Side-chain substitutions in a minibinder against a CdiI immunity protein

The target is a CdiI immunity protein domain-containing protein from Gammaproteobacteria, or possibly one domain of it. Its site combines helical surfaces rich in acidic residues with loops bearing glycines, polar residues and hydrophobic side chains.

Target sequence: MKNDEKVVSAIFEELFFDNLPRYKNLLSGNLSVGSDAYSKASCVISNLGNEERDAIFSFLKLVIADTASVIFGTVDGSHFPNGIIEDFKLMYGTDEIQGCLQDYFIAQAEAAGTYK

Starting 90-residue minibinder: MEEIILKIKLLLGKASRELSELPHYEFYEKLREGIKEFIELVKAYRKYEAAGGEDEELEEYIYERLEEVYENLKERIEEVKEEVKEALSQ

In silico complex, binder last:
């Protein structure tokens, strides 16, 4: 596996197979975390039915995916947020890996059903 | 060379802001072919510069391809704007 694919896959798995389930468990379990934002979200979600919670977490998947895609695209040179016009170089050790990060991420997200 | 590269960057940045109704994934997918070619041409040019940059014919070829990418992206962006407009008009 090439290093650009390896890095993207590791990030994808952490975002969707580690972090997202963790947030689902924290918010559904009525756990006290040290954040006002978590406490407010947990309160709101605890008052929802399963269908409503699923819709919210499906939307959160899209938000996470688009956020990652914007960052990968900016580093790749495919996306230019206002005022950002210089080229980026992303090094993994001595290997330059930018250029296809967004493409591989989108392909992996599509294969996992993230955008559905 | 830097001038055409900057024009394409500004074109893409402006287009993403004008088409903010589209999720970023859809915006990228609709322009993917042109964006991918742009990235590859910029990479080729940066490699050429790093190697010393002493091939006028190669440099002219890259420039001409970048101008074609610019015009193709301009056309594609207008097509996407029309597609969004039709979808909203119902």
């Amino acid at each position: 596996m090439k290093n650009d694919e390896k890095v993207v896959s590791a990030i994808f798995e952490e975002l969707f197979f580690d972090n997202l389930p963790r947030y689902k468990n924290l918010l559904s379990g009525n756990l006290s975390v040290g954040s006002d934002a978590y406490s407010k979200a947990s309160c709101v979600i605890s008052n929802l039915g399963n269908e409503e919670r699923d819709a919210i977490f499906s939307f959160l998947k899209l938000v996470i995916a688009d956020t990652a895609s914007v960052i990968f695209g900016t580093v790749d040179g495919s996306h230019f947020p206002n005022g950002i016009i210089e080229d980026f170089k992303l090094m993994y050790g001595t290997d330059e890996i930018q250029g296809c990060l967004q493409d591989y991420f989108i392909a992996q997200a599509e294969a996992a059903g993230t955008y559905k | 060379m830097e001038e055409i590269i900057l024009k394409i960057k500004l074109l893409l940045g402006k287009a993403s802001r004008e088409l903010s109704e589209l999720p970023h994934y859809e915006f990228y997918e609709k322009l993917r072919e042109g964006i991918k070619e742009f990235i590859e041409l910029v990479k080729a040019y940066r490699k050429y510069e790093a190697a010393g940059g002493e091939d006028e014919e190669l440099e002219e070829y890259i420039y001409e391809r970048l101008e074609e990418v610019y015009e193709n992206l301009k056309e594609r962006i207008e097509e996407v704007k029309e597609e969004v407009k039709e979808a909203l008009s119902q």

Binder helix 1 lies against the target loop carrying Phe80, Ile85 and Asp87, while helix 2 runs from target Asp66 past Ile106 and Asp103 to the same loop. All structures and outcomes here come from computational prediction, not from experiment. Every substitution is in the binder, and each design is built on and compared with the best so far, the incumbent.

1. The His24→Asn and Lys36→Met changes seem to help predicted binding. At the start of helix 2, Asn24 keeps the histidine's hydrogen bonds to target Asp66 and Gln102, gives up contact with His79 and adds a hydrogen bond to Ser69. Met36 loses the lysine's salt bridge to target Asp103 and only grazes the surface. A compact amide may suit the polar patch around position 24, but neither substitution is tested alone. Both are carried forward.

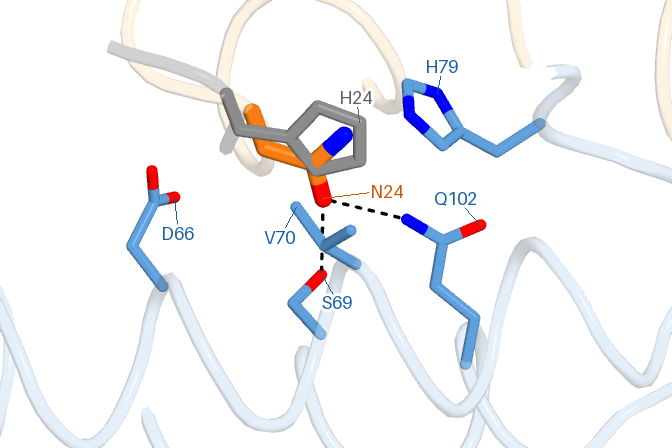
His24→Asn, with the old side chain in gray, the new one in orange, and target Asp66, Ser69, Val70, His79 and Gln102 in blue. The close-ups each come from a single predicted structure, whose polar contacts are dashed; the discussion ignores those that don't recur across predictions.

2. Leu6→Arg with Tyr25→Leu is predicted to render the binder far less potent than the incumbent. In helix 1, Leu6 rests against target Ile85, a hydrophobic contact that arginine largely gives up. In helix 2, Leu25 still meets target Ile106 and Tyr115, but without a broad aromatic face. Poorer packing at either position could be responsible, and the incumbent stays.

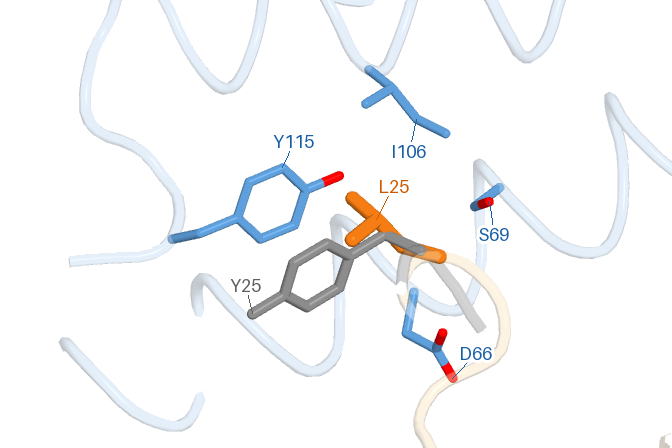
Tyr25→Leu beside target Asp66, Ser69, Ile106 and Tyr115.

3. Leu10→Val with Tyr25→Leu is likely, as modelled, to be highly detrimental to binding. Position 10 in helix 1 only brushes target Ile85 with either side chain. Leu25 keeps the tyrosine's partners and adds packing against target Ala65 and Asp66, while neighboring contacts rearrange. A second large decline with Leu25 suggests that reaching the same partners does not make up for losing the ring. Neither substitution is kept.

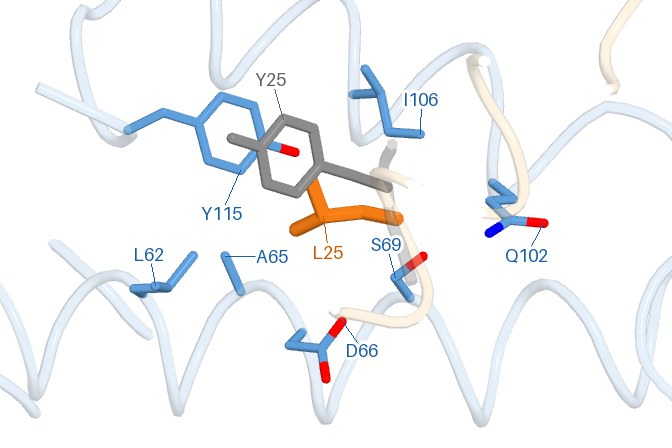
Tyr25→Leu among target Ala65, Asp66, Ile106 and Tyr115.

4. The Lys9→Met, Arg17→Met variant is predicted to be a far weaker binder than the incumbent. Lys9 lies against target Phe80 and Ile85, hydrogen-bonds to the Ile85 backbone and pairs with Asp87, while Arg17 bonds to the target Phe80 backbone. Methionine can replace none of these polar links from helix 1, which may explain the decline. The variant cannot be placed reliably on the target, so its own contacts are unknown, and it is set aside.

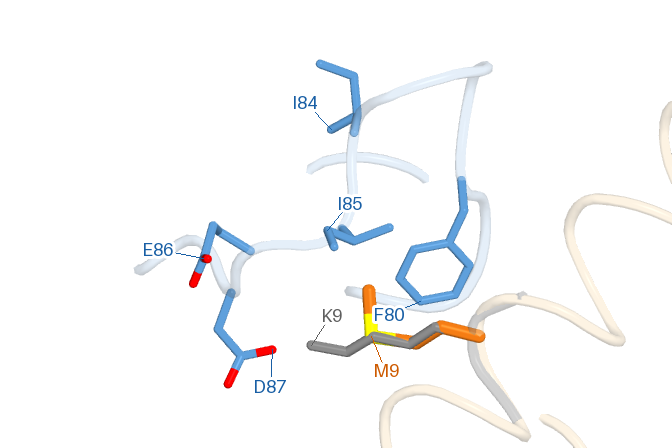
Lys9→Met, overlaid on the incumbent's pose, near target Phe80, Ile85 and Asp87.

5. Relative to the incumbent, Glu29→Arg with Ile39→Val strengthens the predicted association. Glu29 in helix 2 sits close to two like charges, target Asp103 and Glu110, whereas arginine forms a salt bridge with Glu110. Further along the helix, the smaller Val39 keeps target Ser78 and Gly99 but leaves Gly77. Turning repulsion into attraction is a plausible explanation, although the two effects are not separated. Both substitutions are carried forward.

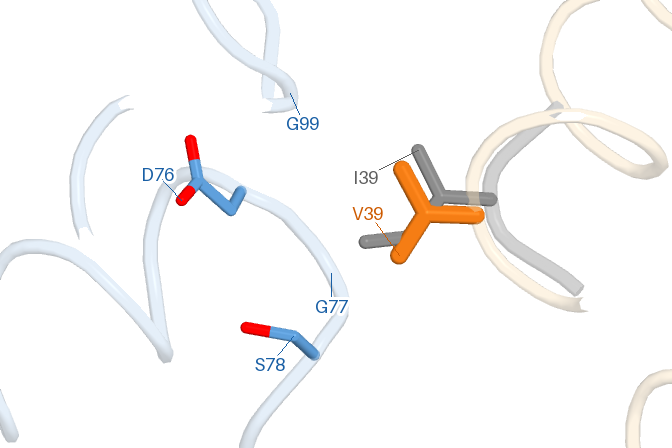
Ile39→Val beside target Asp76, Gly77, Ser78 and Gly99.

6. The Leu12→Lys, Phe38→Tyr variant is computed to bind much worse. Leu12 and Phe38 converge on target Phe80 from helices 1 and 2. Lys12 still reaches that ring but brings a charge into a hydrophobic cluster, and Tyr38 loses the contact. Binder Leu6 also parts from target Ile85, and Arg17 loses its hydrogen bond, suggesting a wider disturbance along the loop. The incumbent stays.

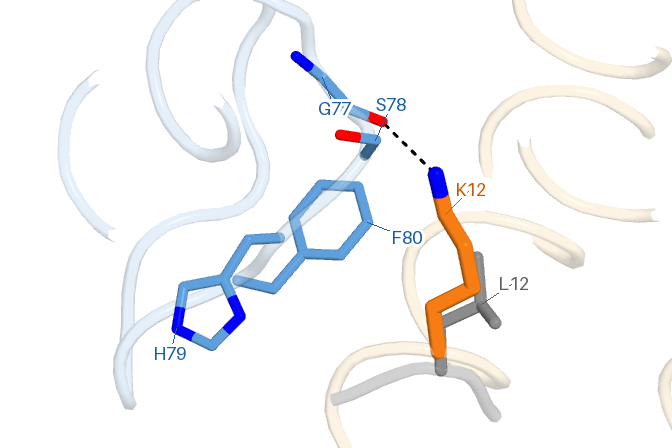
Leu12→Lys beside target Gly77, Ser78, His79 and Phe80.

7. The Leu6→Glu and Glu33→Pro changes seem to do little to predicted binding. Glu6 still lies against target Ile85, presumably through its methylene groups, and binder Leu10 joins that contact. Position 33 makes no consistent contact before or after. Proline usually strains a helix, but no net cost is apparent here. Neither substitution is kept.

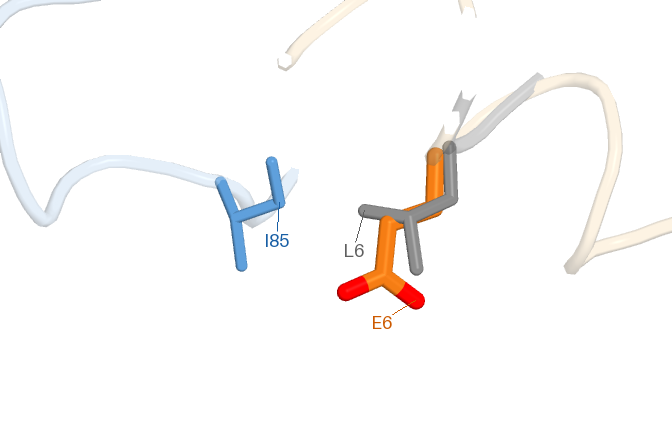
Leu6→Glu next to target Ile85.

8. Phe38→Tyr with Glu40→Ala is expected to leave the binder about as potent as the incumbent, which stays. Tyr38 only skims target Gly77 and Phe80, and Ala40 drops a marginal contact with target Cys100, while binder Met36 settles against Asp103. The tolerance of tyrosine here points to Lys12, alone or combined with Tyr38, as the likelier problem in design 6.

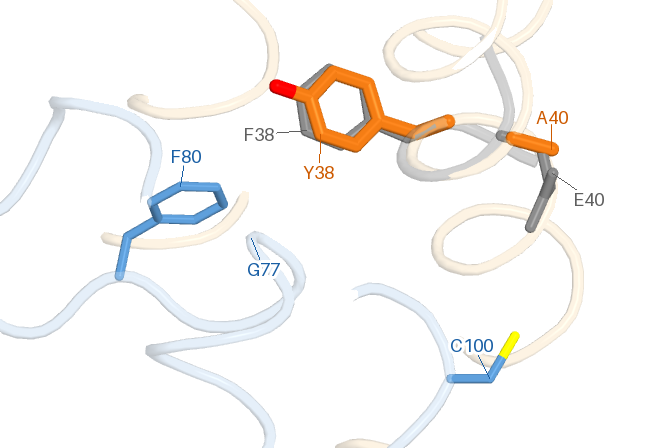
Phe38→Tyr and Glu40→Ala with target Gly77, Phe80 and Cys100.

9. Ser20→Asp with Glu40→Ala is likely neutral for predicted binding. Position 20, in the loop between helices 1 and 2, has no lasting target contact with either residue, and Ala40 again loses only a glancing one. Binder Lys43 regains a hydrogen bond to the target Gln98 backbone, while Asn24 packs less against Ser69. Both substituted positions appear peripheral, and the incumbent stays.

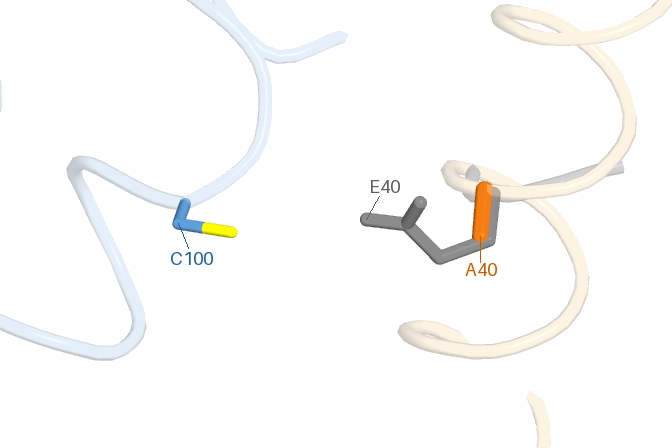
Glu40→Ala near target Cys100.

10. The Tyr28→Thr, Ile35→His variant is predicted to be a weaker binder than the incumbent. In helix 2, Tyr28 spans target Gln102, Asp103 and Ile106 and hydrogen-bonds to Asp103. The shorter threonine bonds to Gln102 instead and no longer reaches Asp103. His35 meets target Ser78 as isoleucine does, but is more polar. Either the lost reach or the altered packing may be costly, and neither substitution is kept.

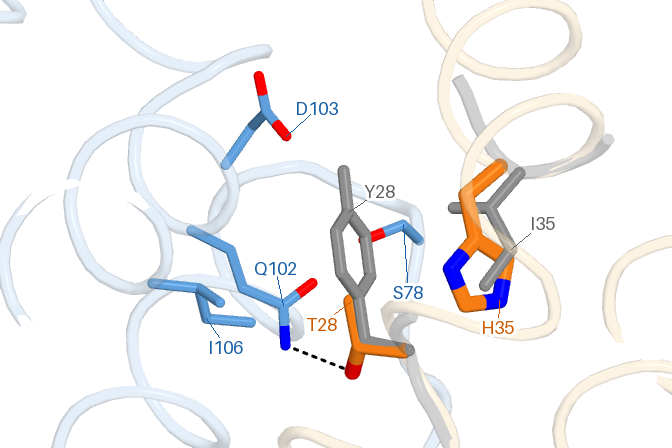
Tyr28→Thr and Ile35→His with target Ser78, Gln102, Asp103 and Ile106.

11. Relative to the incumbent, Tyr25→Trp with Arg29→Val leaves the computed association about the same. Trp25 preserves the contacts with target Asp66, Ile106 and Tyr115, consistent with a preference for an aromatic ring. Val29 gives up the salt bridge to target Glu110. Removing the acid at position 29 may therefore matter more than adding a base, or tryptophan may offset the loss. The incumbent stays.

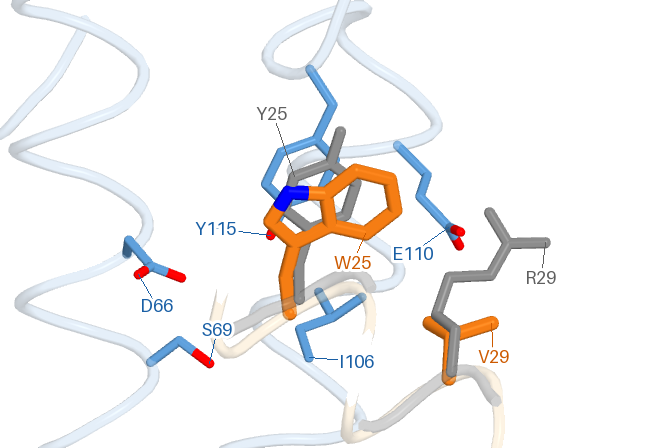
Tyr25→Trp and Arg29→Val with target Asp66, Ile106, Glu110 and Tyr115.

12. The Lys9→Met, Pro23→Arg variant is modelled to bind worse. Met9 retains packing against target Phe80 and Ile85 but lacks the hydrogen bond and the Asp87 salt bridge. In the binder loop, Arg23 only grazes target Leu62 and Asp66, and the backbones of Asn24 and Tyr25 lose their bonds to Asp66. Polar links thus disappear in two regions, and either loss could contribute. The design is set aside.

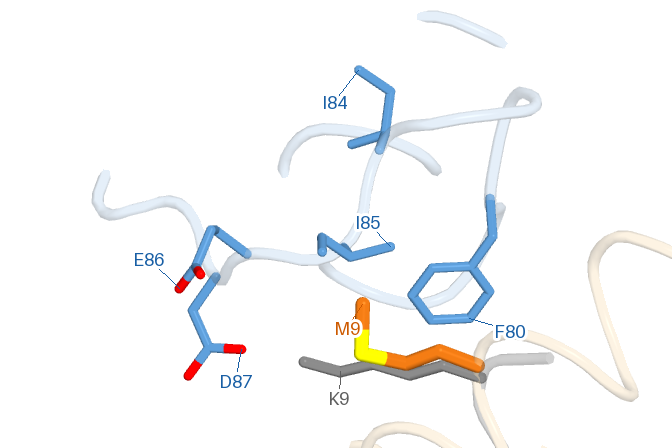
Lys9→Met beside target Phe80, Ile85 and Asp87.

13. The Phe38→Asp and Lys43→Ala changes seem to hurt predicted binding severely. In the incumbent, Phe38 lies against target Phe80, while Lys43 makes only slight contact with Gln98 and Gly99. The variant has no dependable modelled position, so its contacts cannot explain the result. Aspartate plausibly disrupts the hydrophobic cluster, and both substitutions make helix 2 more negative opposite an acidic surface. Neither is kept.

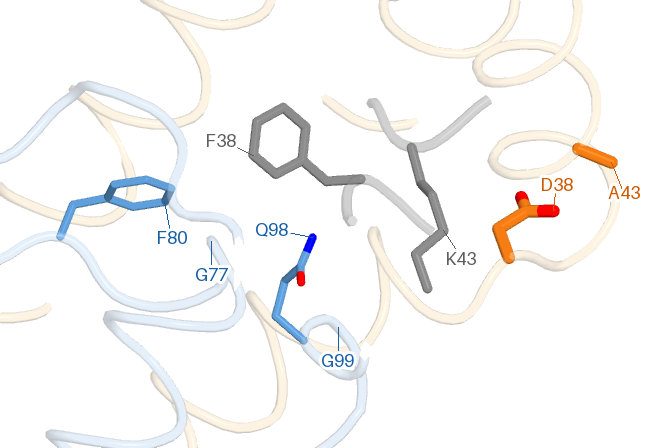
Phe38→Asp and Lys43→Ala, overlaid on the incumbent's pose, with target Gly77, Phe80, Gln98 and Gly99.

14. Leu12→Ile with Tyr25→Leu is predicted to render the binder less potent than the incumbent, which stays. Ile12 still meets target Phe80, and Leu25 still meets Ile106 and Tyr115, but binder Asn24 loses its hydrogen bond to target Gln102 and its packing against Ser69. Leu25 now accompanies a decline alongside three different substitutions, which supports an aromatic preference without isolating it.

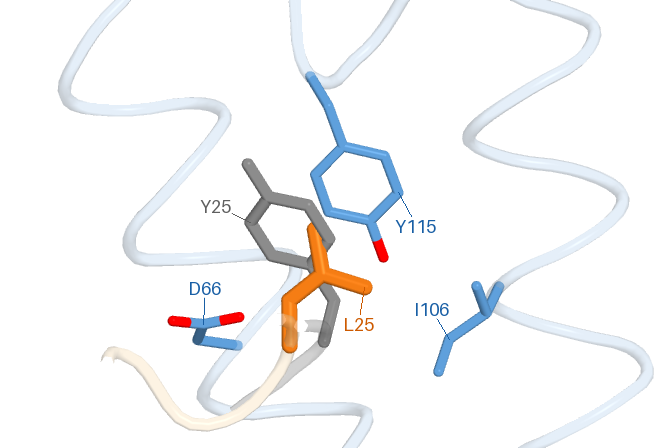
Tyr25→Leu against target Asp66, Ile106 and Tyr115.

15. Pro23→Leu with Glu40→Ala is likely, as modelled, to be beneficial for binding. Leu23 rests against target Asp66, which proline scarcely reaches, and Ala40 makes no consistent contact. Binder Asn24 and Lys43 gain hydrogen bonds to the backbones of target Val70 and Gln98, and Arg29 adds a salt bridge to Asp103. Since Ala40 also occurs in two neutral designs, Leu23 is the likelier contributor, perhaps by reseating the start of helix 2, though it is not tested alone. Both are carried forward.

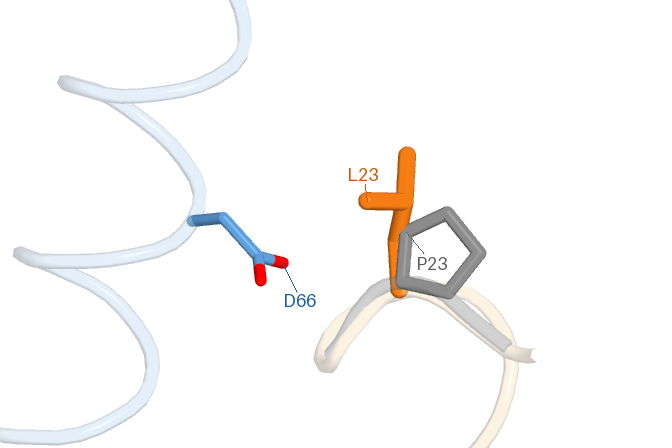
Pro23→Leu next to target Asp66.

16. The Val39→Lys, Arg46→Lys variant is predicted to be a weaker binder than the incumbent. In helix 2, Lys39 adds hydrogen bonds to target Ser78 and the Gly99 backbone, and Lys46 preserves the salt bridge to Asp87. However, binder Arg29 loses its bridge to target Asp103, and Lys43 its bond to Gln98. A long, charged residue may fit poorly where valine sits, or lysine may be an imperfect replacement for Arg46. Neither substitution is kept.

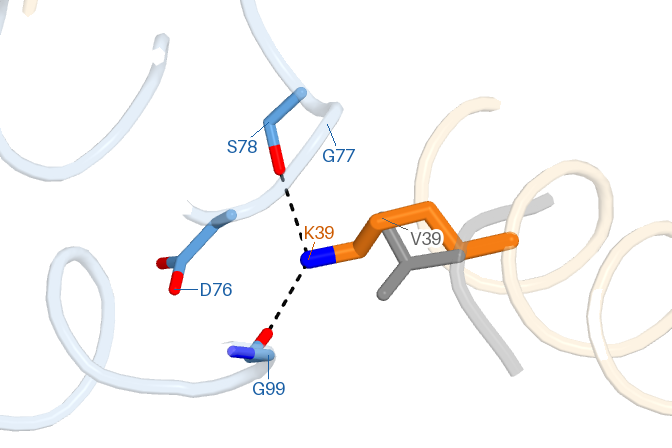
Val39→Lys beside target Asp76, Gly77, Ser78 and Gly99.

Design 15 ranks highest in the series and is predicted to bind far better than the start, with a confidently modelled interface. It carries Pro23→Leu, His24→Asn, Glu29→Arg, Lys36→Met, Ile39→Val and Glu40→Ala.

Final sequence: MEEIILKIKLLLGKASRELSELLNYEFYRKLREGIMEFVALVKAYRKYEAAGGEDEELEEYIYERLEEVYENLKERIEEVKEEVKEALSQ

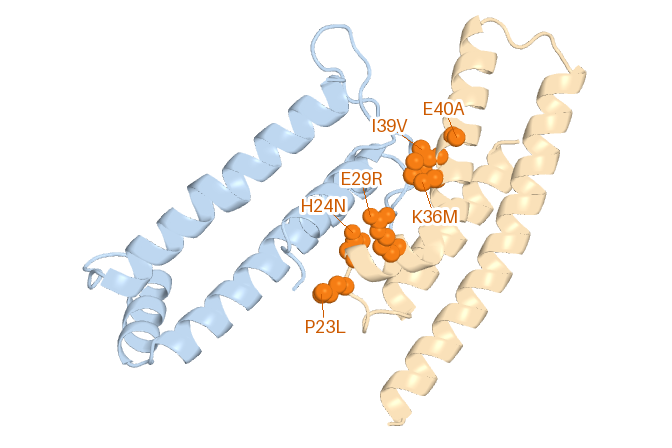
The final complex, with the target in pale blue, the binder in pale orange and the side chains that differ from the start as orange spheres.

Because the substitutions come in pairs, preferences at single positions remain inferences. Along the target loops, the predictions favor hydrophobic residues around Phe80, with leucine at binder position 12 and an aromatic ring at 38. They also favor Lys9 and Arg46 opposite target Asp87, and compact aliphatic residues at 35 and 39 against Ser78. Along the target helices, they favor Leu23 and a hydrogen-bonding Asn24 near Asp66, aromatic rings at 25 and 28 over Ile106, and a non-acidic residue at 29, with Arg32 retained opposite Asp103. They disfavor charged residues at 12, 38 or 39, smaller non-aromatic residues at 25 or 28, and removal of the amine from Lys9.